The target is a glycosyltransferase 2-like domain-containing protein from Chloroflexota.

Target sequence: MGEAEAYNLALKQSRGQYILLLDSNNEVTGDIFTPLAKTLADKDIGITGSHGMTTEDLRHFEESATPQVDAIVGSCLAFRRALLRQVGLFDEQYRSSYYMDIDFNFAVRDAGFEVVVTPDLPLSQHAPQPDTSLSDSTRAEQQRLNKRNFYRFLEKWGSREDLLSDIDEDADEDNRDNEEDEDNEAE

Starting binder, a 63-residue minibinder: MPKLNVYTIEGGKISKPISLEDALFKVIYKAKKKKGEKFPKYVLIDVTPETFEQALEIIRRLQ

Modelled complex:
Amino acid sequence: MGEAEAYNLALKQSRGQYILLLDSNNEVTGDIFTPLAKTLADKDIGITGSHGMTTEDLRHFEESATPQVDAIVGSCLAFRRALLRQVGLFDEQYRSSYYMDIDFNFAVRDAGFEVVVTPDLPLSQHAPQPDTSLSDSTRAEQQRLNKRNFYRFLEKWGSREDLLSDIDEDADEDNRDNEEDEDNEAE
Amino acid sequence: MPKLNVYTIEGGKISKPISLEDALFKVIYKAKKKKGEKFPKYVLIDVTPETFEQALEIIRRLQ
């Protein structure tokens, strides 16, 4: 079954107050639960975690040092379970995990919530180890799935620059005159 | 007492629920990662206030 479908099976069975996704390359060195729960006590915050990313074009995401970000990375990602009633589950069109976490962040932002980094969590993150057991054909299939996920994300969110925090902060002029609009500088 | 639901998810496969102690010891906290031992890519943790206290006790004991 696809990756998002597997996560949704776990979410449907969950009964706690909070959901925490935690990548196994993290080492927990202290209390991560109390600070995450404290961040989520603010009902305007939908998602928190150990680090996040920002984007200017919804195509390129970069790690951010600031607490207000556009997306929380799925390696340590927490939310109130009750959020699922408002936002829904992960999009099961994501059969690999690539962009699945980012998609969920944007669904949460579209519902009117913020996503915020909780700083100074007692986590020690190890470098991901490559899976050297994968054949060339399996690796190519993973890349194909990842590329389809990227296009799925663009289809759903690629024109939603209104969801990015930076645009609202300095937008003083009414509605940019970009007909072509937004920066498809990349190509 | 409500049961903590900890799951491992890897390659579109989901585990049965495992204990918080097993998850923290083997998967999340100071588990040995060597010689072909594989750890799950993600661990989903269904957390409550009661499981906070249990998790803190386990972490303290492992220190």

All structures and binding changes described here were computed by a model, not measured.

The first variant combined Ile9 to Thr, Val47 to Ala and Gln63 to Ser. Ile9 rested on the target's Ala6 and Tyr7, Val47 paired its backbone with target Gln17 and Tyr18 and touched Phe33, and Gln63 grazed Thr29. The combination seemed to hurt predicted binding badly, so the starting design remained the reference. The model could not place the variant reliably. Shrinking two hydrophobic side chains probably removed useful packing, though no single mutation could be blamed.

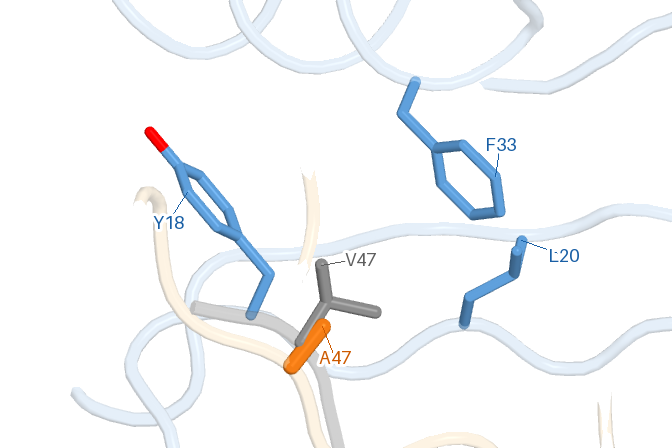
Val47 to Ala near target Tyr18, Leu20 and Phe33, with the old side chain gray, the new one orange and target residues blue. The close-ups each come from a single predicted structure, whose polar contacts are dashed; only those that persist from model to model count as bonds in the text.

Next came Leu56 to Tyr, in the binder's second helix, where leucine lay against target Asp31. Its effect on predicted binding, judged against the reference, was neutral, and it was not kept. The tyrosine reached both Gly30 and Asp31, while binder Val47 lost its contact with Phe33. This spot apparently had room for a ring but little to offer one.

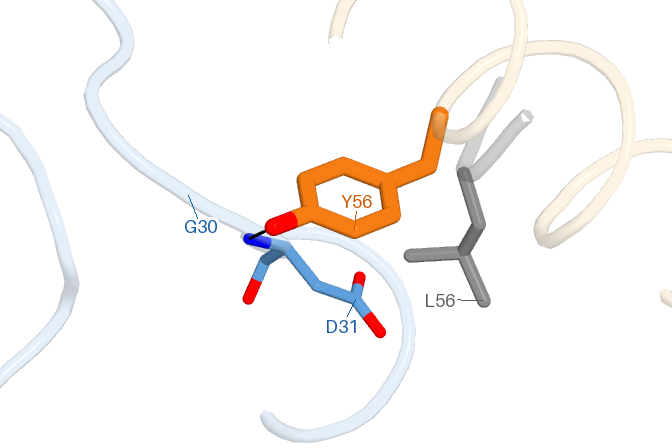
Leu56 to Tyr, with target Gly30 and Asp31.

In the binder's first strand, Tyr7 to Ser replaced a residue that packed against target Ala10 and Gln13 and hydrogen-bonded to the latter. This variant was predicted to perform worse than the reference, and its position on the target became uncertain. Serine retains a hydroxyl, but is probably too short to cover this stretch of target helix as the ring did.

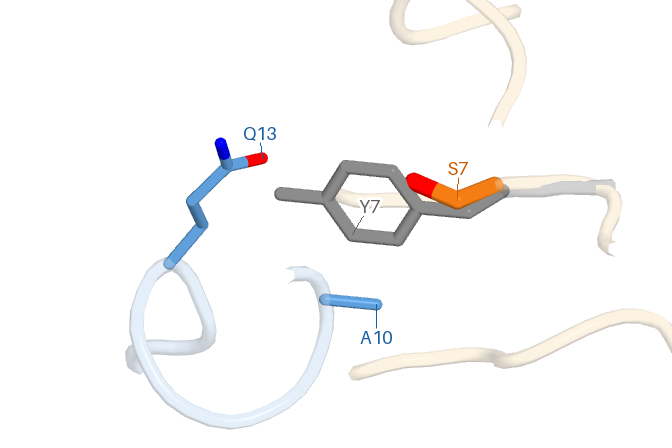
Tyr7 to Ser, with target Ala10 and Gln13.

Ile9 to Met was then examined, again altering the binder residue that sat on target Ala6 and Tyr7. Predicted binding was greatly diminished, and no dependable complex emerged. Methionine is also hydrophobic, so greasiness alone was evidently not enough. Together with the earlier threonine variant, this suggested that the site favors isoleucine's particular size and compact, branched shape.

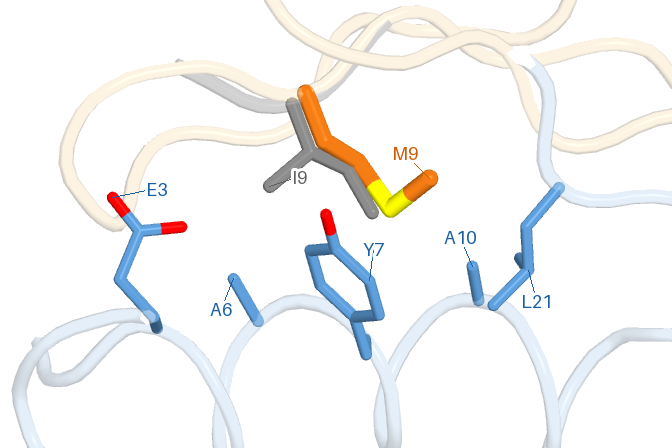
Ile9 to Met, with target Glu3, Ala6, Tyr7, Ala10 and Leu21.

Asp46 to Ala was evaluated in the binder's second strand, where the aspartate touched target Ser14 and Arg15 and hydrogen-bonded to the backbone of Arg15 and Gly16. The result was predicted to bind about as tightly as the reference, which stayed in place. Alanine only brushed the target, but binder Tyr7, Lys30 and Ala31 picked up contacts with target Ser14, Ser24 and His126, respectively. These may have compensated, or the aspartate's bonds may have barely repaid the cost of taking a charge out of water.

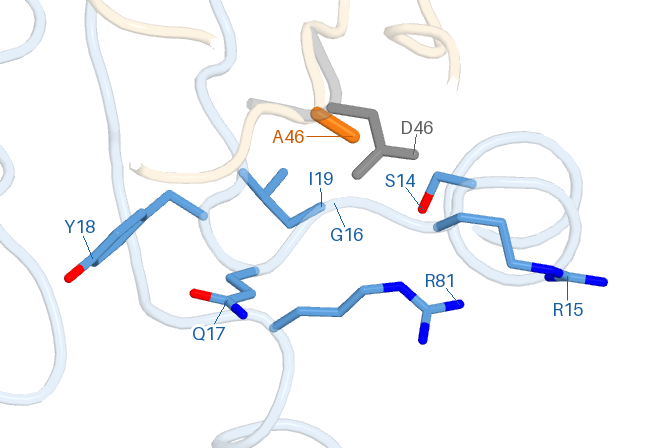
Asp46 to Ala, with target Ser14 through Ile19 and Arg81.

Phe39 to Tyr added a hydroxyl to a binder loop residue that just skimmed target Ser24. It appeared inconsequential for predicted binding and was set aside. The tyrosine made only glancing contact with Ser24 and Gln129, and binder Phe52 gained a contact with Thr34. With either ring so loosely engaged, the hydroxyl probably had little to contribute.

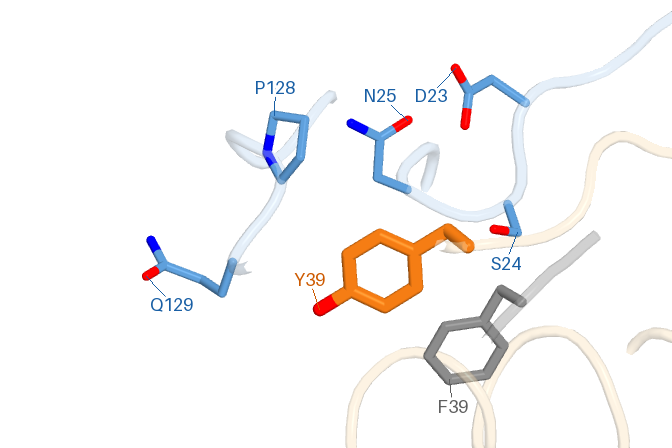
Phe39 to Tyr near target Asp23, Ser24, Asn25, Pro128 and Gln129, with the old binder overlaid on the new pose.

Lys30 to Arg changed a residue in the binder's first helix that had no consistent partner on the target. The swap seemed to do nothing in the prediction, and lysine stayed. Arginine found no lasting partner either, as might be expected when one long, positive side chain replaces another outside the contact surface.

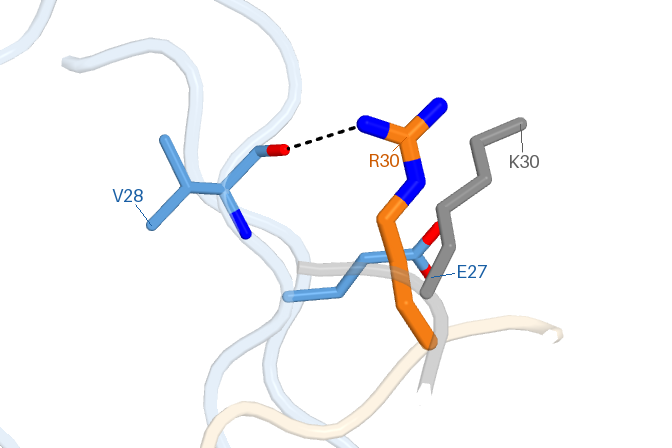
Lys30 to Arg, with target Glu27 and Val28.

Another variant joined Glu10 to Arg, Gly12 to Ala and Leu44 to Tyr. Binder Glu10 lightly touched target Glu3, the backbone of Gly12 hydrogen-bonded to that same glutamate, and Leu44 nestled among target Ala10, Leu11, Ile19 and Leu21. The joint effect was a reduction in predicted binding relative to the reference, with no trustworthy pose. Tyrosine may have crowded the leucine's hydrophobic niche, or alanine may have strained the glycine loop, but the mutations were not tested separately.

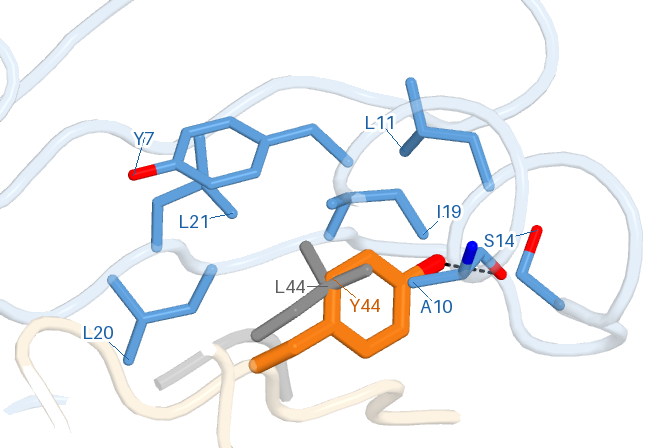
Leu44 to Tyr, with target Tyr7, Ala10, Leu11, Ser14, Ile19, Leu20 and Leu21.

Gln63 to Ser was tried alone, shortening the binder's terminal residue, which grazed target Thr29. In the model it performed on par with the reference and was not adopted. Serine made no regular contact, so that light touch was apparently dispensable. This pointed to the mutations at positions 9 and 47 as the likelier source of the first variant's loss.

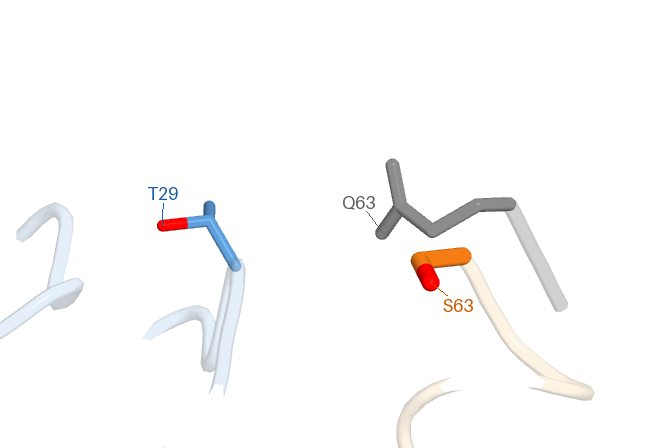
Gln63 to Ser, with target Thr29.

Tyr7 to Ser was examined again, now with Thr8 to Ile and Phe39 to Gly. Binder Tyr7 engaged target Ala10 and Gln13, Thr8 had no stable contact, and Phe39 skimmed Ser24. Predicted binding was diminished relative to the reference, and the model settled on no clear arrangement. The serine had caused a drop by itself, so it could account for this one, leaving the other mutations' roles unclear.

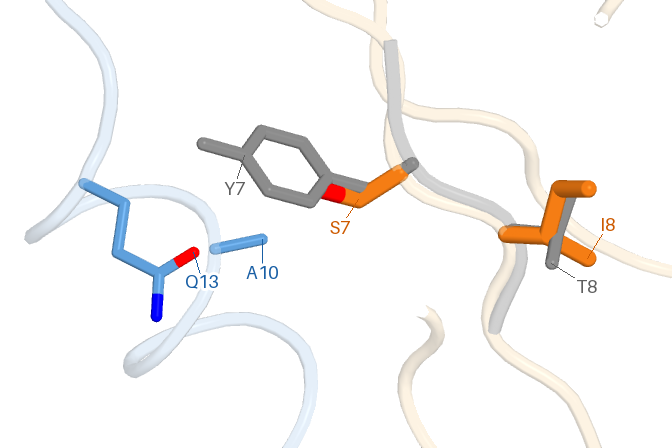
Tyr7 to Ser and Thr8 to Ile, with target Ala10 and Gln13.

Gly12 to Glu, Lys41 to Phe and Val43 to Leu were evaluated together. All three binder positions bonded through their backbones, to target Glu3, Ser24 and Leu22, respectively. The variant was predicted to be a much looser binder than the reference and could not be docked with confidence. Replacing the glycine may have distorted its loop while bringing a negative charge near Glu3, although the other mutations could have contributed.

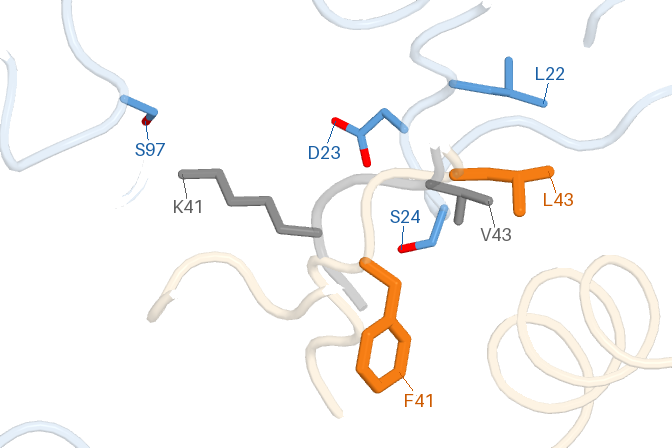
Lys41 to Phe and Val43 to Leu, with target Leu22, Asp23, Ser24 and Ser97.

Lys3 to Tyr altered a residue in the binder's first strand that made no persistent contact with the target. It appeared highly beneficial to predicted binding, and this variant became the reference. The tyrosine lay against target Arg15 and Gly16. Binder Ile45, Asp46 and Val47 gained packing on Phe33, Ile19 and Tyr18, respectively, while Ile28 lost its contact with Val28, Pro40 its bond to Ser24 and Asp46 its packing on Arg15. An aromatic face is a good partner for arginine, whereas lysine's positive charge may have been repelled by it.

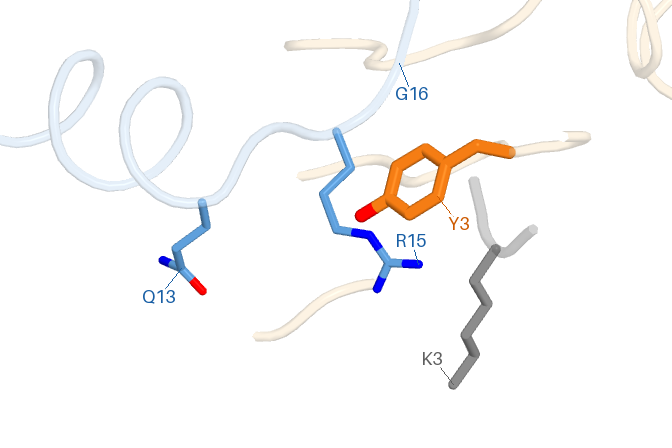
Lys3 to Tyr near target Gln13, Arg15 and Gly16, with the old binder overlaid on the new pose.

With Tyr3 in place, the next variant made Asp46 to Gln, Thr48 to Gln and Pro49 to Thr. Asp46 touched target Ser14 and Ile19 and bonded to the backbone of Arg15 and Gly16, Thr48 sat on Gly16, and Pro49 met Gln17 and Tyr18. These changes seemed to hurt predicted binding severely, leaving no credible pose. Since alanine had been tolerated at position 46, losing the aspartate was an unlikely full explanation. The longer glutamines may have fitted poorly, or removing proline may have loosened the start of the binder's second helix.

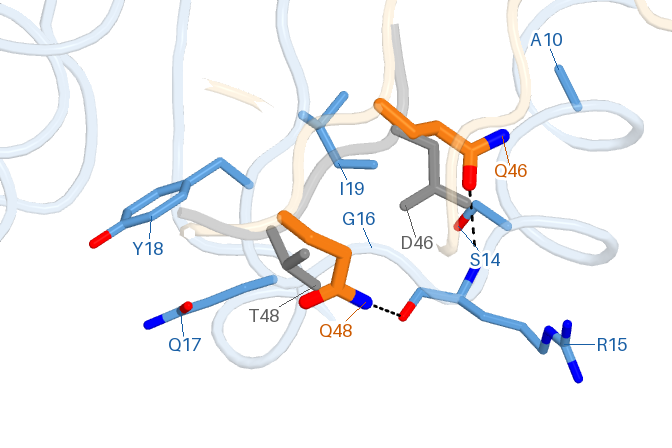
Asp46 to Gln and Thr48 to Gln, with target Ala10 and Ser14 through Ile19.

Tyr42 to His modified a residue in the binder's second strand that leaned on target Tyr7 and Asp23. Judged against the reference, the effect was a reduction in predicted binding. Histidine hydrogen-bonded to both residues but packed only on target Tyr7. Binder Pro40 gained a contact with Asn25, and Ile45 lost one with Phe33. The larger ring's coverage was probably worth more than the added hydrogen bonds, which must compete with water.

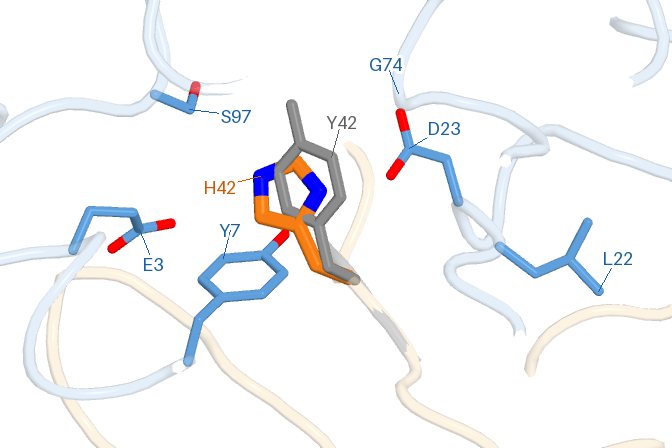
Tyr42 to His, with target Glu3, Tyr7, Leu22, Asp23, Gly74 and Ser97.

Ile14 to Val, Val43 to Leu and Leu56 to Ile came as a set. Binder Ile14 touched target Leu9 and Ala10, Val43 paired its backbone with Leu22, and Leu56 lay on Asp31. The variant was predicted to perform better than the reference and replaced it, carrying all three mutations forward. Val14 now touched Ala6 and Leu9, the other two positions kept their partners, and Val47 took over a Phe33 contact from Ile45. Subtle repacking may explain the gain, but the contacts singled out no cause. Leu43's presence here also made it a less likely culprit in its earlier combination.

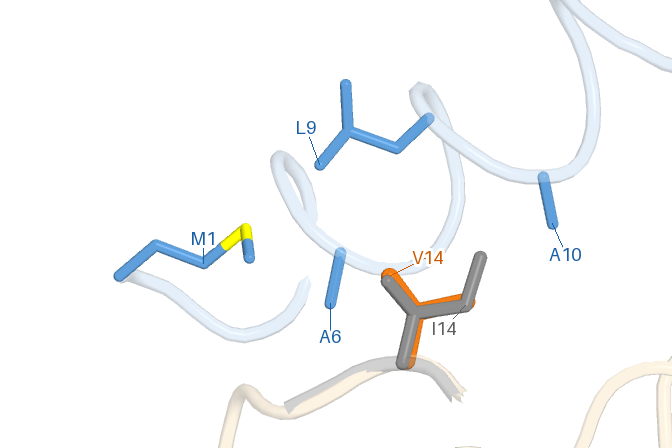
Ile14 to Val, with target Met1, Ala6, Leu9 and Ala10.

On this new reference, Tyr3 to Lys was examined, restoring the original residue where the binder's tyrosine rested on target Arg15. Predicted binding was sharply diminished, so tyrosine stayed. Lysine again had no regular partner, and a new contact between binder Ile45 and target Leu22 did not make up the difference. The reversal supported the idea that a ring against Arg15 was valuable.

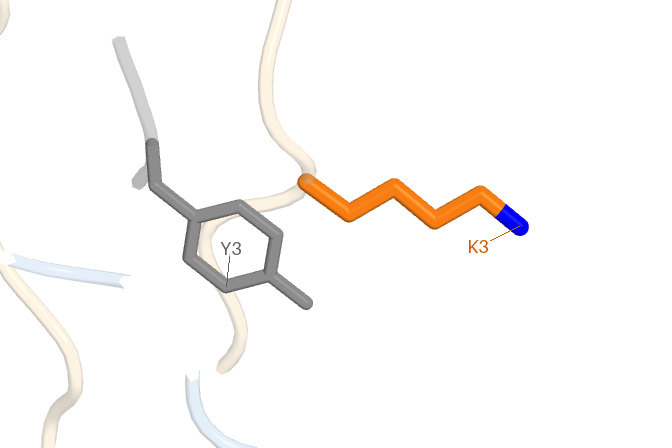
Tyr3 to Lys, with the old binder overlaid on the new pose and no target residue near enough to draw.

Glu37 to Asp, Pro49 to Glu and Phe52 to Ile were evaluated as a group. Binder Glu37 had no fixed partner, Pro49 touched target Gln17 and Tyr18, and Phe52 spanned Tyr18, Phe33, Thr34 and Ala37. The result was predicted to bind far more loosely than the reference. Asp37 brushed target Ala127, and Glu49 hydrogen-bonded to Gln17 and Tyr18, but Ile52 reached only Tyr18 and Phe33. Packing also shifted around binder Val14, Ile45, Val47 and Ile59. A less completely covered hydrophobic patch or the loss of proline's rigidity could explain the drop.

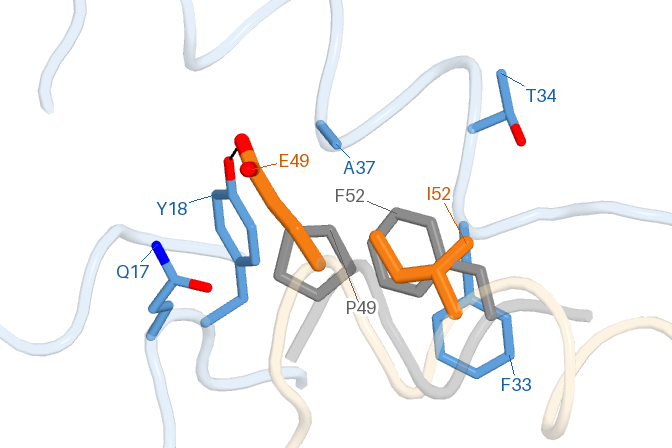
Phe52 to Ile and Pro49 to Glu, with target Gln17, Tyr18, Phe33, Thr34 and Ala37.

The best design overall carried Lys3 to Tyr, Ile14 to Val, Val43 to Leu and Leu56 to Ile. It was predicted to bind far better than the starting design, with a confidently modelled interface.

Final sequence: MPYLNVYTIEGGKVSKPISLEDALFKVIYKAKKKKGEKFPKYLLIDVTPETFEQAIEIIRRLQ

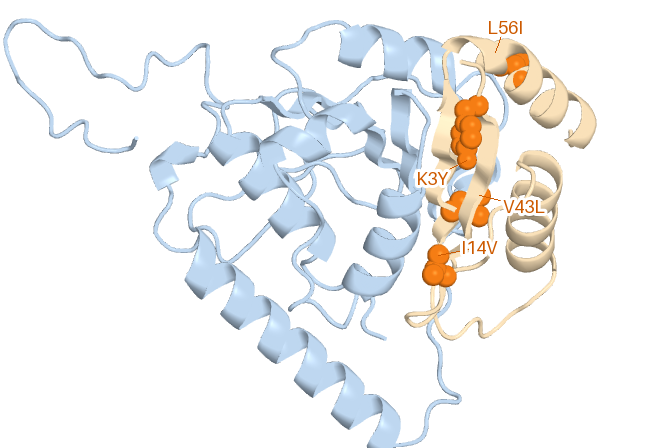
The final complex, with the target pale blue, the binder pale orange and side chains that differ from the start shown as orange spheres.

For this target, the predictions favor a binder that pairs the backbone of residues 41, 43, 45 and 47 with the target's Gln17 to Ser24 stretch and surrounds that pairing with well-fitted hydrophobic side chains. Single mutations give the clearest support to tyrosine at binder position 3 against target Arg15, tyrosine at 7 against Ala10 and Gln13, isoleucine at 9 against target Tyr7, and tyrosine at 42 against target Tyr7 and Asp23. Evidence from combined mutations, which is less certain, favors keeping the binder's Gly12, Leu44, Val47, Pro49 and Phe52, and adopting Val14, Leu43 and Ile56 together.

Binder positions 30, 39, 46, 56 and 63 each tolerated a substitution without a predicted gain. The predictions argue against lysine at position 3, against reshaping Ile9 even with another hydrophobic residue, and against trading the interface's aromatic rings for smaller side chains, even ones that add hydrogen bonds.